Mutating an antibody against a biotin/lipoyl attachment domain-containing protein

The target was a biotin/lipoyl attachment domain-containing protein from the Bacteroidota/Chlorobiota group, its residues written without a prefix: MKKEKAESEESLYTGLVIDNIEYQTLITKKYSNRKAYTALNPRLLTAFIPGTMTDVFVVAGQEVKAGECLAILEAMKMLNEIKSPFDTKVKEVNVQKGDRVTKNHVLIELE

The starting antibody Fv, with heavy (H:) and light (L:) chains each numbered sequentially: VH: QVQLQESGPGLVKPSQTLSLTCTVSGYIKTNGYLWNWIRQHPGKGLEWIGYINLAGITDYNPSLKSRVTISRDTSKNQFSLKLSSVTAADTAVYYCARKGIYSFYWGQGTLVTVSS VL: DVVMTQSPLSLPVTLGQPASISCRSSQSFDDSDIELAFEWFQQRPGQSPRLLIYGISNRASGVPDRFSGSGSGTDFTLKISRVEAEDVGVYYCYQESVDTYTFGQGTKLEIK

Computed backbone of the complex, before any changes:
Amino acid sequence: MKKEKAESEESLYTGLVIDNIEYQTLITKKYSNRKAYTALNPRLLTAFIPGTMTDVFVVAGQEVKAGECLAILEAMKMLNEIKSPFDTKVKEVNVQKGDRVTKNHVLIELE
Amino acid sequence: QVQLQESGPGLVKPSQTLSLTCTVSGYIKTNGYLWNWIRQHPGKGLEWIGYINLAGITDYNPSLKSRVTISRDTSKNQFSLKLSSVTAADTAVYYCARKGIYSFYWGQGTLVTVSS
Amino acid sequence: DVVMTQSPLSLPVTLGQPASISCRSSQSFDDSDIELAFEWFQQRPGQSPRLLIYGISNRASGVPDRFSGSGSGTDFTLKISRVEAEDVGVYYCYQESVDTYTFGQGTKLEIK
Repeated sequence: MKKEKAESEESLYTGLVIDNIEYQTLITKKYSNRKAYTALNPRLLTAFIPGTMTDVFVVAGQEVKAGECLAILEAMKMLNEIKSPFDTKVKEVNVQKGDRVTKNHVLIELE
Repeated sequence: QVQLQESGPGLVKPSQTLSLTCTVSGYIKTNGYLWNWIRQHPGKGLEWIGYINLAGITDYNPSLKSRVTISRDTSKNQFSLKLSSVTAADTAVYYCARKGIYSFYWGQGTLVTVSS
Repeated sequence: DVVMTQSPLSLPVTLGQPASISCRSSQSFDDSDIELAFEWFQQRPGQSPRLLIYGISNRASGVPDRFSGSGSGTDFTLKISRVEAEDVGVYYCYQESVDTYTFGQGTKLEIK
């Protein structure tokens, strides 16, 4: 039912650009008006907003590069890319396509 | 099968800090879960207090946020609740719980009474 | 913010008969810009709650198929197709949004 919001689509579509900190900061300010976020472990990629995993592209043990999209989280009818902040190996994948996740679930762990 | 067990004092005086620990055993992996505290007031039902995740990120019930701290000790498979400046209104059974995508496991609960 | 209202609060049922518990939210899940999650819990006498239904309609592991959940918008329902003695207890609905995690007030199911 809801129309796509043109003014914010591109920024929200890029999802996690470098690490989880930027993604978490943006959404925390928008929805909770909270100053509750803390320094994040960049090896733990979390859901900053509830949503549905529309795609998961990686498995445990897979080598990934900085900036590589590992999964897509659909939240508020926007597609959010979950990206690796550096060259590394995937340690654990805690989600699969179709999963509905709540805020702050750890989606993917990196080594 | 995961098991959660709450521990701490059952009696706390007004204005003191309520402090509880949840000890976690019998689970496969810790990743991907939210570690919750929830309480059940006499005659009123259930109230969510807050959670902590593997990264140390917390979220708290806005009505309690100024008084609540949830923390983890990963070396002991434990997470803790501190609720400061308690009153009789904080008397409840306190539960810890682990939330996954497909699961929500609760501890046994521990009664905490706030009384002079 | 989101208030979950259950009805009935007390539900006497004859063994073997169906039971239905309603939960109504103060905000529509269909019209919200916020993704919401919805669960049902069962608390048997003297026990901790346990998860029955997650994601509105999915049975948790170990939950008998006589339990089912449904709903959308503001209206959600838990049904028990044939009540058994072990089903006595209090049933809670629960919603999760970005900032709001609230329970319904509970429905006490009793065998009459």

All structures and binding outcomes here were predicted by computation, not measured.

1. Mutating H:leucine 34 to arginine and L:aspartate 99 to glutamine decreased predicted affinity sharply from the starting template. H:Leu34, in CDR-H1, had rested against Asn104 and His105, while L:Asp99, in CDR-L3, had formed salt bridges with Arg34 and Lys103. The mutant could not be placed reliably. Adding positive charge and removing negative charge near these basic residues may have been unfavorable.

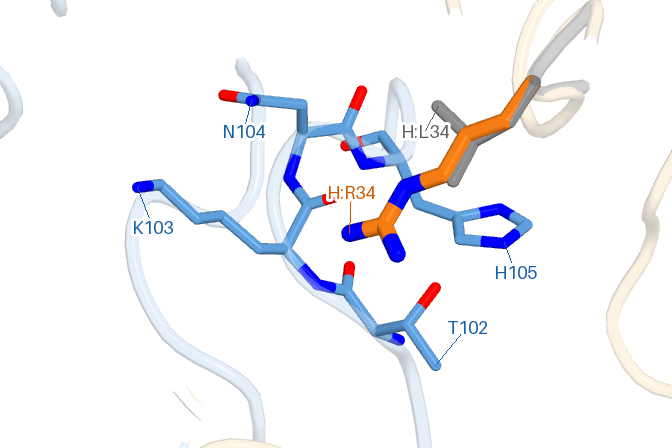
H:leucine 34 to arginine, overlaid on the template's pose near Asn104 and His105, with the old side chain gray, the new one orange and target residues blue. Only one of the repeated predictions is pictured each time, with dashes for its possible hydrogen bonds; the discussion ignores those that don't recur across predictions.

2. With H:leucine 54 to tyrosine and L:glutamate 35 to leucine, computed binding was essentially unchanged, and the template stayed. In CDR-H2, tyrosine lay against Leu44 as leucine had. In CDR-L1, position 35 exchanged contact with Gly51 for a backbone hydrogen bond to Arg100. The pose shifted, costing L:Asp99 its salt bridge to Lys103, so gains and losses may have cancelled.

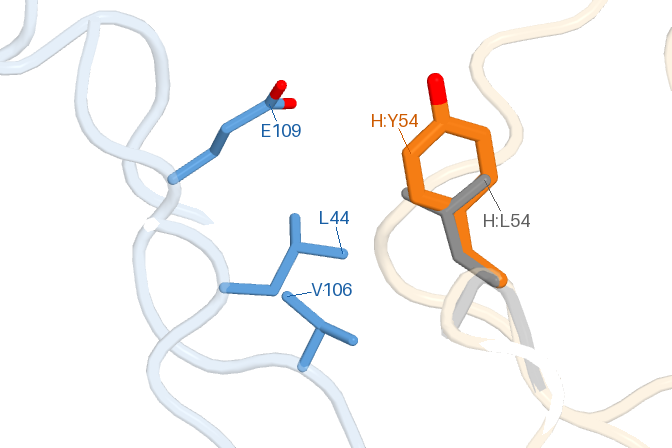
H:leucine 54 to tyrosine near Leu44, with the template overlaid on the new pose.

3. The mutant carrying H:lysine 99 to threonine and L:glutamate 35 to aspartate scored below the template. H:Lys99, in CDR-H3, had leaned on Thr102, whereas threonine only grazed His105. L:Asp35 kept the Gly51 contact and added a backbone hydrogen bond to Arg100, making the lysine's lost reach the likelier cause.

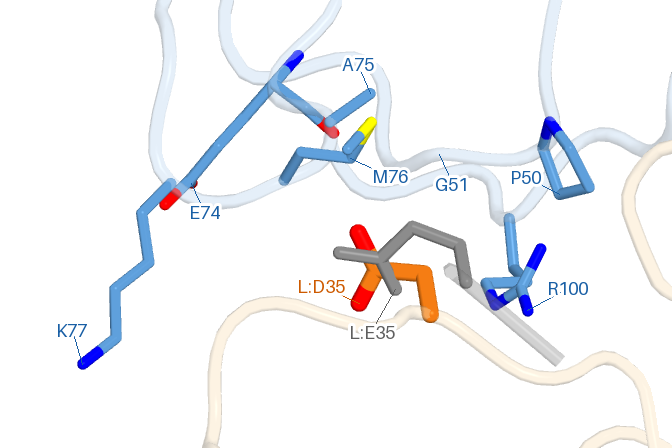
L:glutamate 35 to aspartate near Gly51 and Arg100.

4. Changing H:tyrosine 60 to alanine and L:leucine 36 to glycine left predicted affinity about level, so neither was kept. H:Tyr60 had only skimmed Arg34, and alanine made no lasting contact. The pose moved and L:Gly36 lost the backbone hydrogen bond to Arg100, suggesting that neither large side chain was essential.

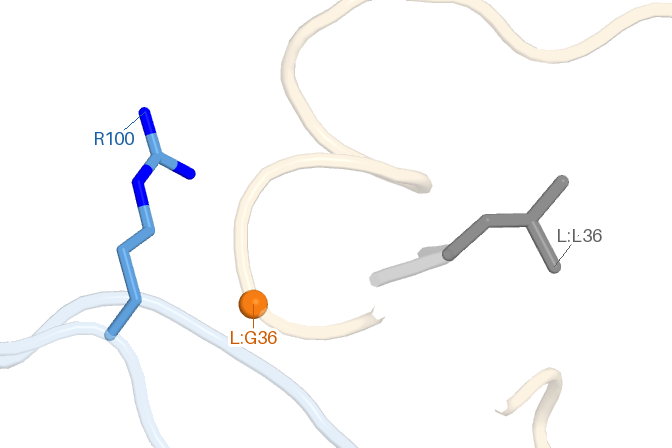
L:leucine 36 to glycine near Arg100, with the template overlaid on the new pose.

5. After L:aspartate 33 to tryptophan and L:glutamate 96 to threonine, computed binding went down. In a shifted pose, the tryptophan in CDR-L1 kept the Met76 contact and also reached Ile49. Position 96, in CDR-L3, remained marginal to Thr102. These contacts did not explain the decline, but more hydrophobic contact was no guarantee of improvement.

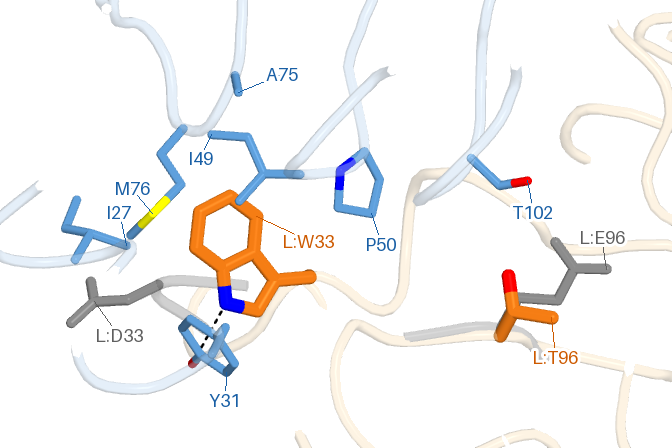
L:aspartate 33 to tryptophan and L:glutamate 96 to threonine near Ile49, Met76 and Thr102, with the template overlaid on the new pose.

6. The mutant with H:tyrosine 51 to leucine and H:asparagine 53 to aspartate was predicted to bind much more weakly. In CDR-H2, H:Tyr51 had hydrogen-bonded to Asn104 and the Lys103 backbone, and H:Asn53 to the Asn104 backbone. No dependable pose emerged. Neither replacement side chain can donate a hydrogen bond, which plausibly undid the hold on this loop.

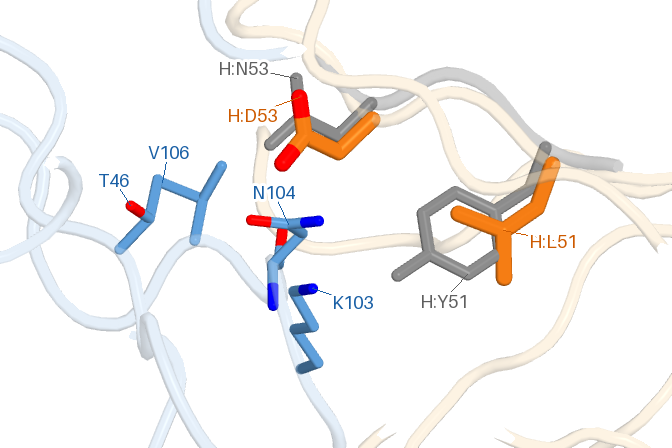
H:tyrosine 51 to leucine and H:asparagine 53 to aspartate, overlaid on the template's pose near Lys103 and Asn104.

7. Pairing H:glycine 32 to asparagine with H:asparagine 53 to histidine gave a mutant far inferior by the score. The H:Gly32 backbone had hydrogen-bonded to His105, next to the H:Asn53 bond with Asn104. The mutant's placement was uncertain; perhaps larger residues crowded this close approach.

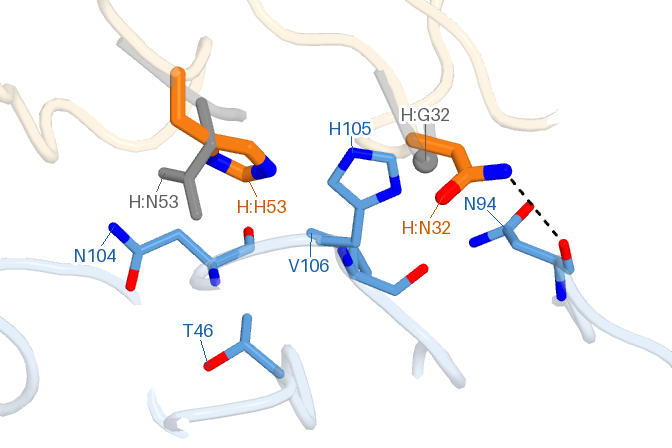
H:glycine 32 to asparagine and H:asparagine 53 to histidine near Asn104 and His105.

8. With H:leucine 34 to aspartate and L:serine 32 to glycine, predicted affinity decreased. Aspartate gave up the packing against Asn104 and His105 and just brushed Thr102. The pose shifted, and H:Gly32 lost its bond to His105. Light-chain position 32 made no stable contact either way, so, as in mutant 1, charge at H:34 was a suspect.

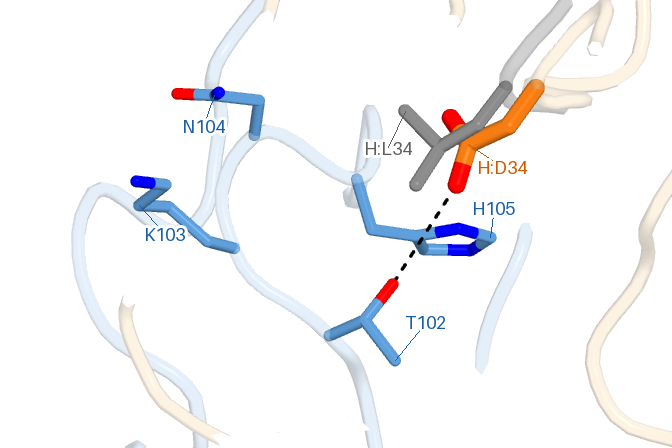
H:leucine 34 to aspartate near Thr102, Asn104 and His105.

9. Mutating H:leucine 54 to phenylalanine and H:lysine 99 to serine sent computed binding down. Phenylalanine still met Leu44, and the altered pose gave H:Asn31 a hydrogen bond to Glu92. Serine, however, lost Thr102 and hardly reached His105, echoing mutant 3 and again pointing to side-chain length.

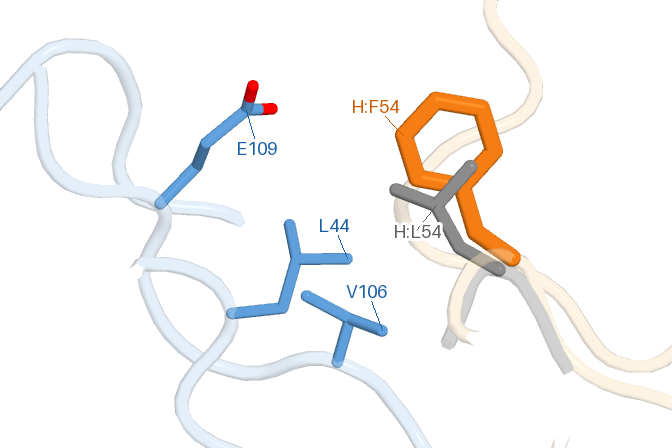
H:leucine 54 to phenylalanine near Leu44.

10. With H:asparagine 31 to serine and L:leucine 36 to alanine, predicted affinity increased, and this mutant became the template. In CDR-H1, serine kept asparagine's hydrogen bonds to Asn94 and Glu109 and added Glu92; a compact hydroxyl may have fitted better between the carboxylates. L:Ala36 lost the backbone bond to Arg100, as glycine had. Serine was the likelier contributor, though never introduced alone.

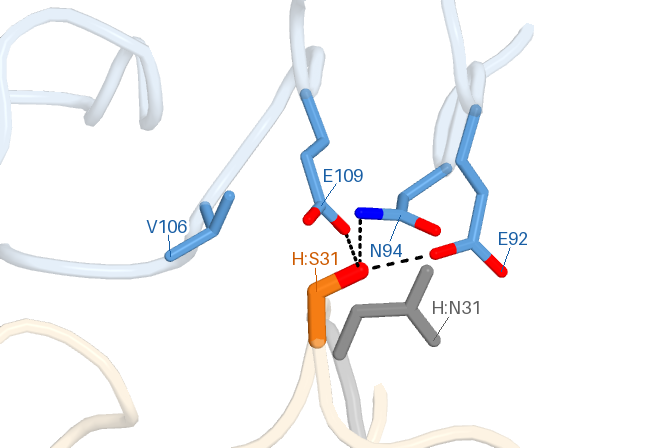
H:asparagine 31 to serine near Glu92, Asn94 and Glu109, with the earlier template overlaid on the new pose.

11. Changing H:isoleucine 57 to leucine and H:isoleucine 101 to asparagine produced a mutant that scored below the new template. Position 57, in CDR-H2, moved from Thr38 to Asn104. In CDR-H3, position 101 traded packing against Asp99 and Val101 for hydrogen bonds to His105 and the Asn94 backbone. Such bonds must displace water and may not have repaid the lost nonpolar contact.

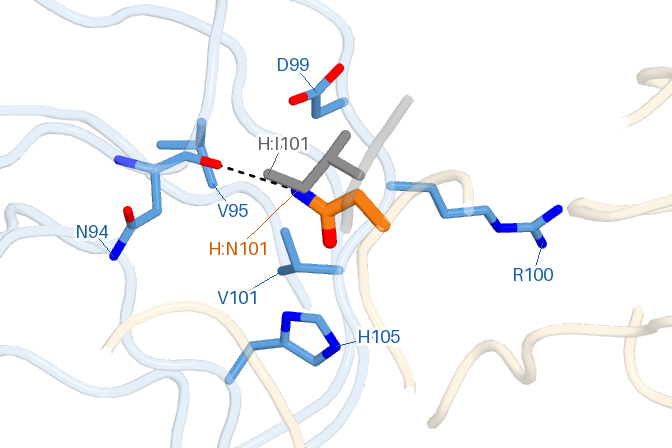
H:isoleucine 101 to asparagine near Asn94, Asp99, Val101 and His105.

12. The mutant with H:threonine 30 to serine and H:tyrosine 51 to arginine was predicted to bind more tightly and replaced the template. Threonine had made no stable contact, but H:Ser30 hydrogen-bonded to Glu92 and Asn94. Arginine, a long donor, kept the Lys103 backbone bond and exchanged Asn104 for Thr102. H:Ser31 also gained a backbone bond to Glu92. Together these apparently outweighed the lost salt bridge between H:Lys29 and Glu92.

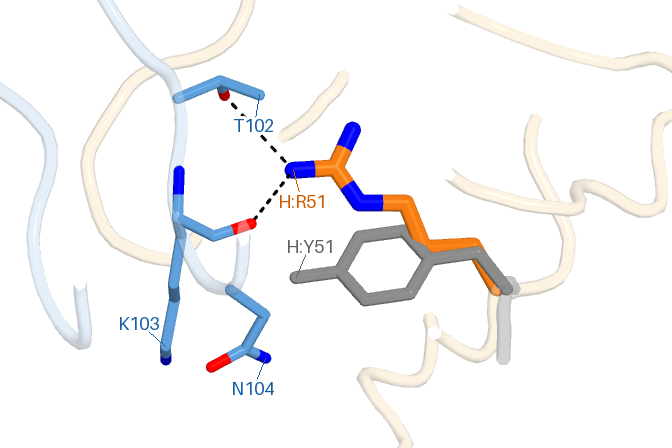
H:tyrosine 51 to arginine near Thr102, Lys103 and Asn104.

13. Combining H:leucine 54 to tyrosine with H:glycine 56 to valine proved superior by the score, and both mutations entered the template. Tyrosine retained the Leu44 contact, while valine lost glycine's faint touch on Ala39. The contacts offered no clear explanation. The same tyrosine had appeared in the neutral mutant 2, so its partner mutation or the changed background may have mattered.

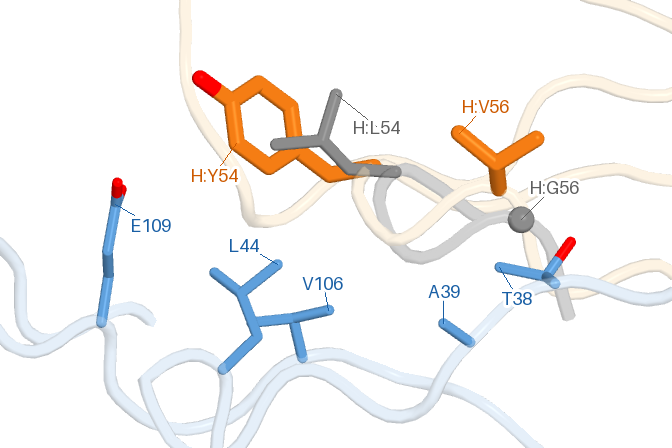
H:leucine 54 to tyrosine and H:glycine 56 to valine near Ala39 and Leu44.

14. After H:arginine 51 to leucine and H:tyrosine 102 to phenylalanine, computed binding went down steeply. Leucine lost the bonds to Thr102 and Lys103. In CDR-H3, phenylalanine still lay against Asp99 but lacked the hydroxyl that had bonded to Gln96 and Asp99. L:Glu96 also lost a bond to Thr102. Both mutations removed donors, and either could have been costly.

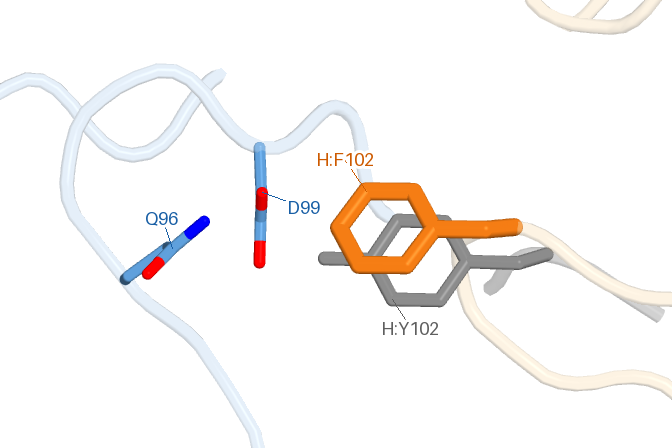
H:tyrosine 102 to phenylalanine near Gln96 and Asp99.

15. The mutant bearing H:serine 31 to methionine and H:arginine 51 to glutamine scored far below the template. Methionine pressed against Glu92 and Glu109 without serine's hydrogen bonds, and neighboring H:Ser30 lost its own. The shorter glutamine held the Lys103 backbone but not Thr102. Packing was seemingly a poor substitute for the polar network.

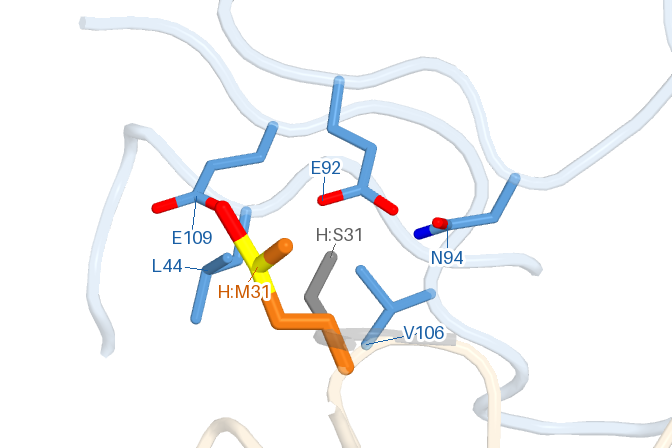
H:serine 31 to methionine near Glu92, Asn94 and Glu109.

16. With H:serine 31 to aspartate and H:tyrosine 54 to leucine, predicted affinity decreased greatly. Aspartate abandoned Glu92, Asn94 and Glu109 for a backbone bond to His105, plausibly repelled by the glutamates. H:Ser30 switched from Glu92 to Glu109. Leucine still contacted Leu44, and the reversion's share of the loss was unknown.

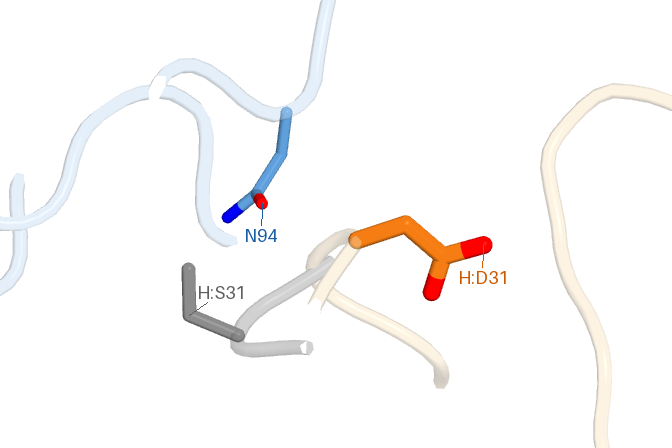
H:serine 31 to aspartate near Asn94, with the template overlaid on the new pose.

17. Mutating H:aspartate 59 to tyrosine and L:serine 97 to alanine gave a mutant predicted to bind far more weakly. H:Asp59, in CDR-H2, had formed a salt bridge with Lys103, which the neutral ring merely grazed. Position 97, in CDR-L3, stayed peripheral to Pro50. As the pose shifted, H:Arg51 lost Thr102 and L:Val98 lost Pro50, suggesting that the charge pair had steadied the interface.

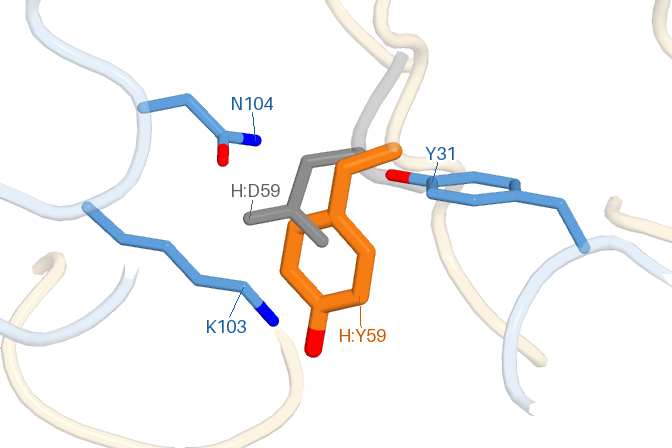
H:aspartate 59 to tyrosine near Lys103 and Asn104.

18. With H:alanine 55 to tyrosine and H:isoleucine 57 to valine, the mutant was markedly inferior by the score. Tyrosine extended alanine's Leu44 contact to Val106 and Glu109, hydrogen-bonding to the latter, and position 57 stayed against Asn104. But H:Ser30 lost its Asn94 bond, and H:Ser31 lost its backbone bond to Glu92 and its packing on Glu109. The ring may have displaced a more valuable arrangement.

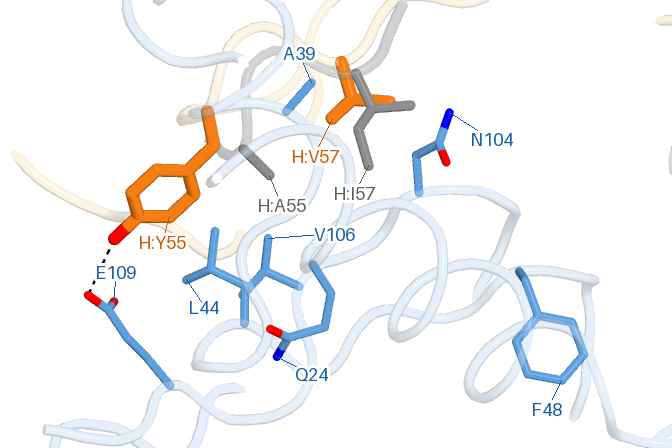
H:alanine 55 to tyrosine and H:isoleucine 57 to valine near Leu44, Asn104, Val106 and Glu109.

Mutant 13 was the best overall, scoring far above the start with a confidently predicted interface. It carried H:Ser30, H:Ser31, H:Arg51, H:Tyr54, H:Val56 and L:Ala36.

Its sequence was: VH: QVQLQESGPGLVKPSQTLSLTCTVSGYIKSSGYLWNWIRQHPGKGLEWIGRINYAVITDYNPSLKSRVTISRDTSKNQFSLKLSSVTAADTAVYYCARKGIYSFYWGQGTLVTVSS VL: DVVMTQSPLSLPVTLGQPASISCRSSQSFDDSDIEAAFEWFQQRPGQSPRLLIYGISNRASGVPDRFSGSGSGTDFTLKISRVEAEDVGVYYCYQESVDTYTFGQGTKLEIK

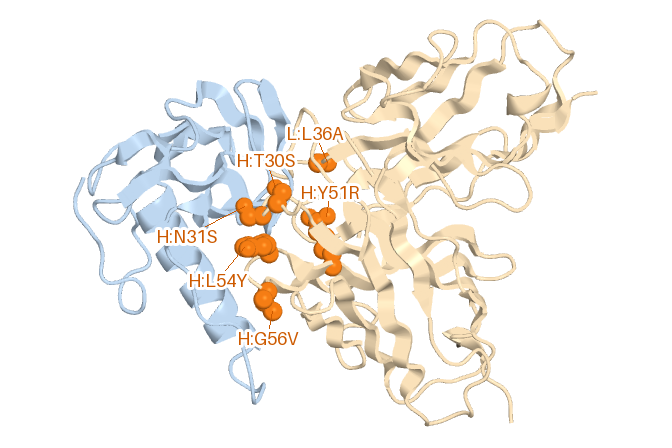
The final complex, with the target pale blue, the binder pale orange and side chains differing from the start as orange spheres.

Because mutations came in pairs, preferences at single positions remained inferences. The predictions favored small hydroxyl side chains at H:30 and H:31, facing Glu92, Asn94 and Glu109. Along Thr102 to Asn104, they favored a long donor at H:51, asparagine at H:53, an acid at H:59 and the reach of lysine at H:99. Nonpolar packing suited H:34 and H:101, tyrosine at H:102 served Gln96 and Asp99, and Leu44 accepted tyrosine at H:54 beside a small H:55. The light chain added packing against Pro50 from L:Glu35 and L:Val98, a salt bridge from L:Glu35 to Arg100 and a hydrogen bond from L:Glu96 to Thr102.

The predictions argued against acid or bulk at H:31, charge at H:34, stripping donors from H:51 or H:102, shortening H:99, neutralizing H:59, and enlarging H:32 or H:55 beside established hydrogen bonds.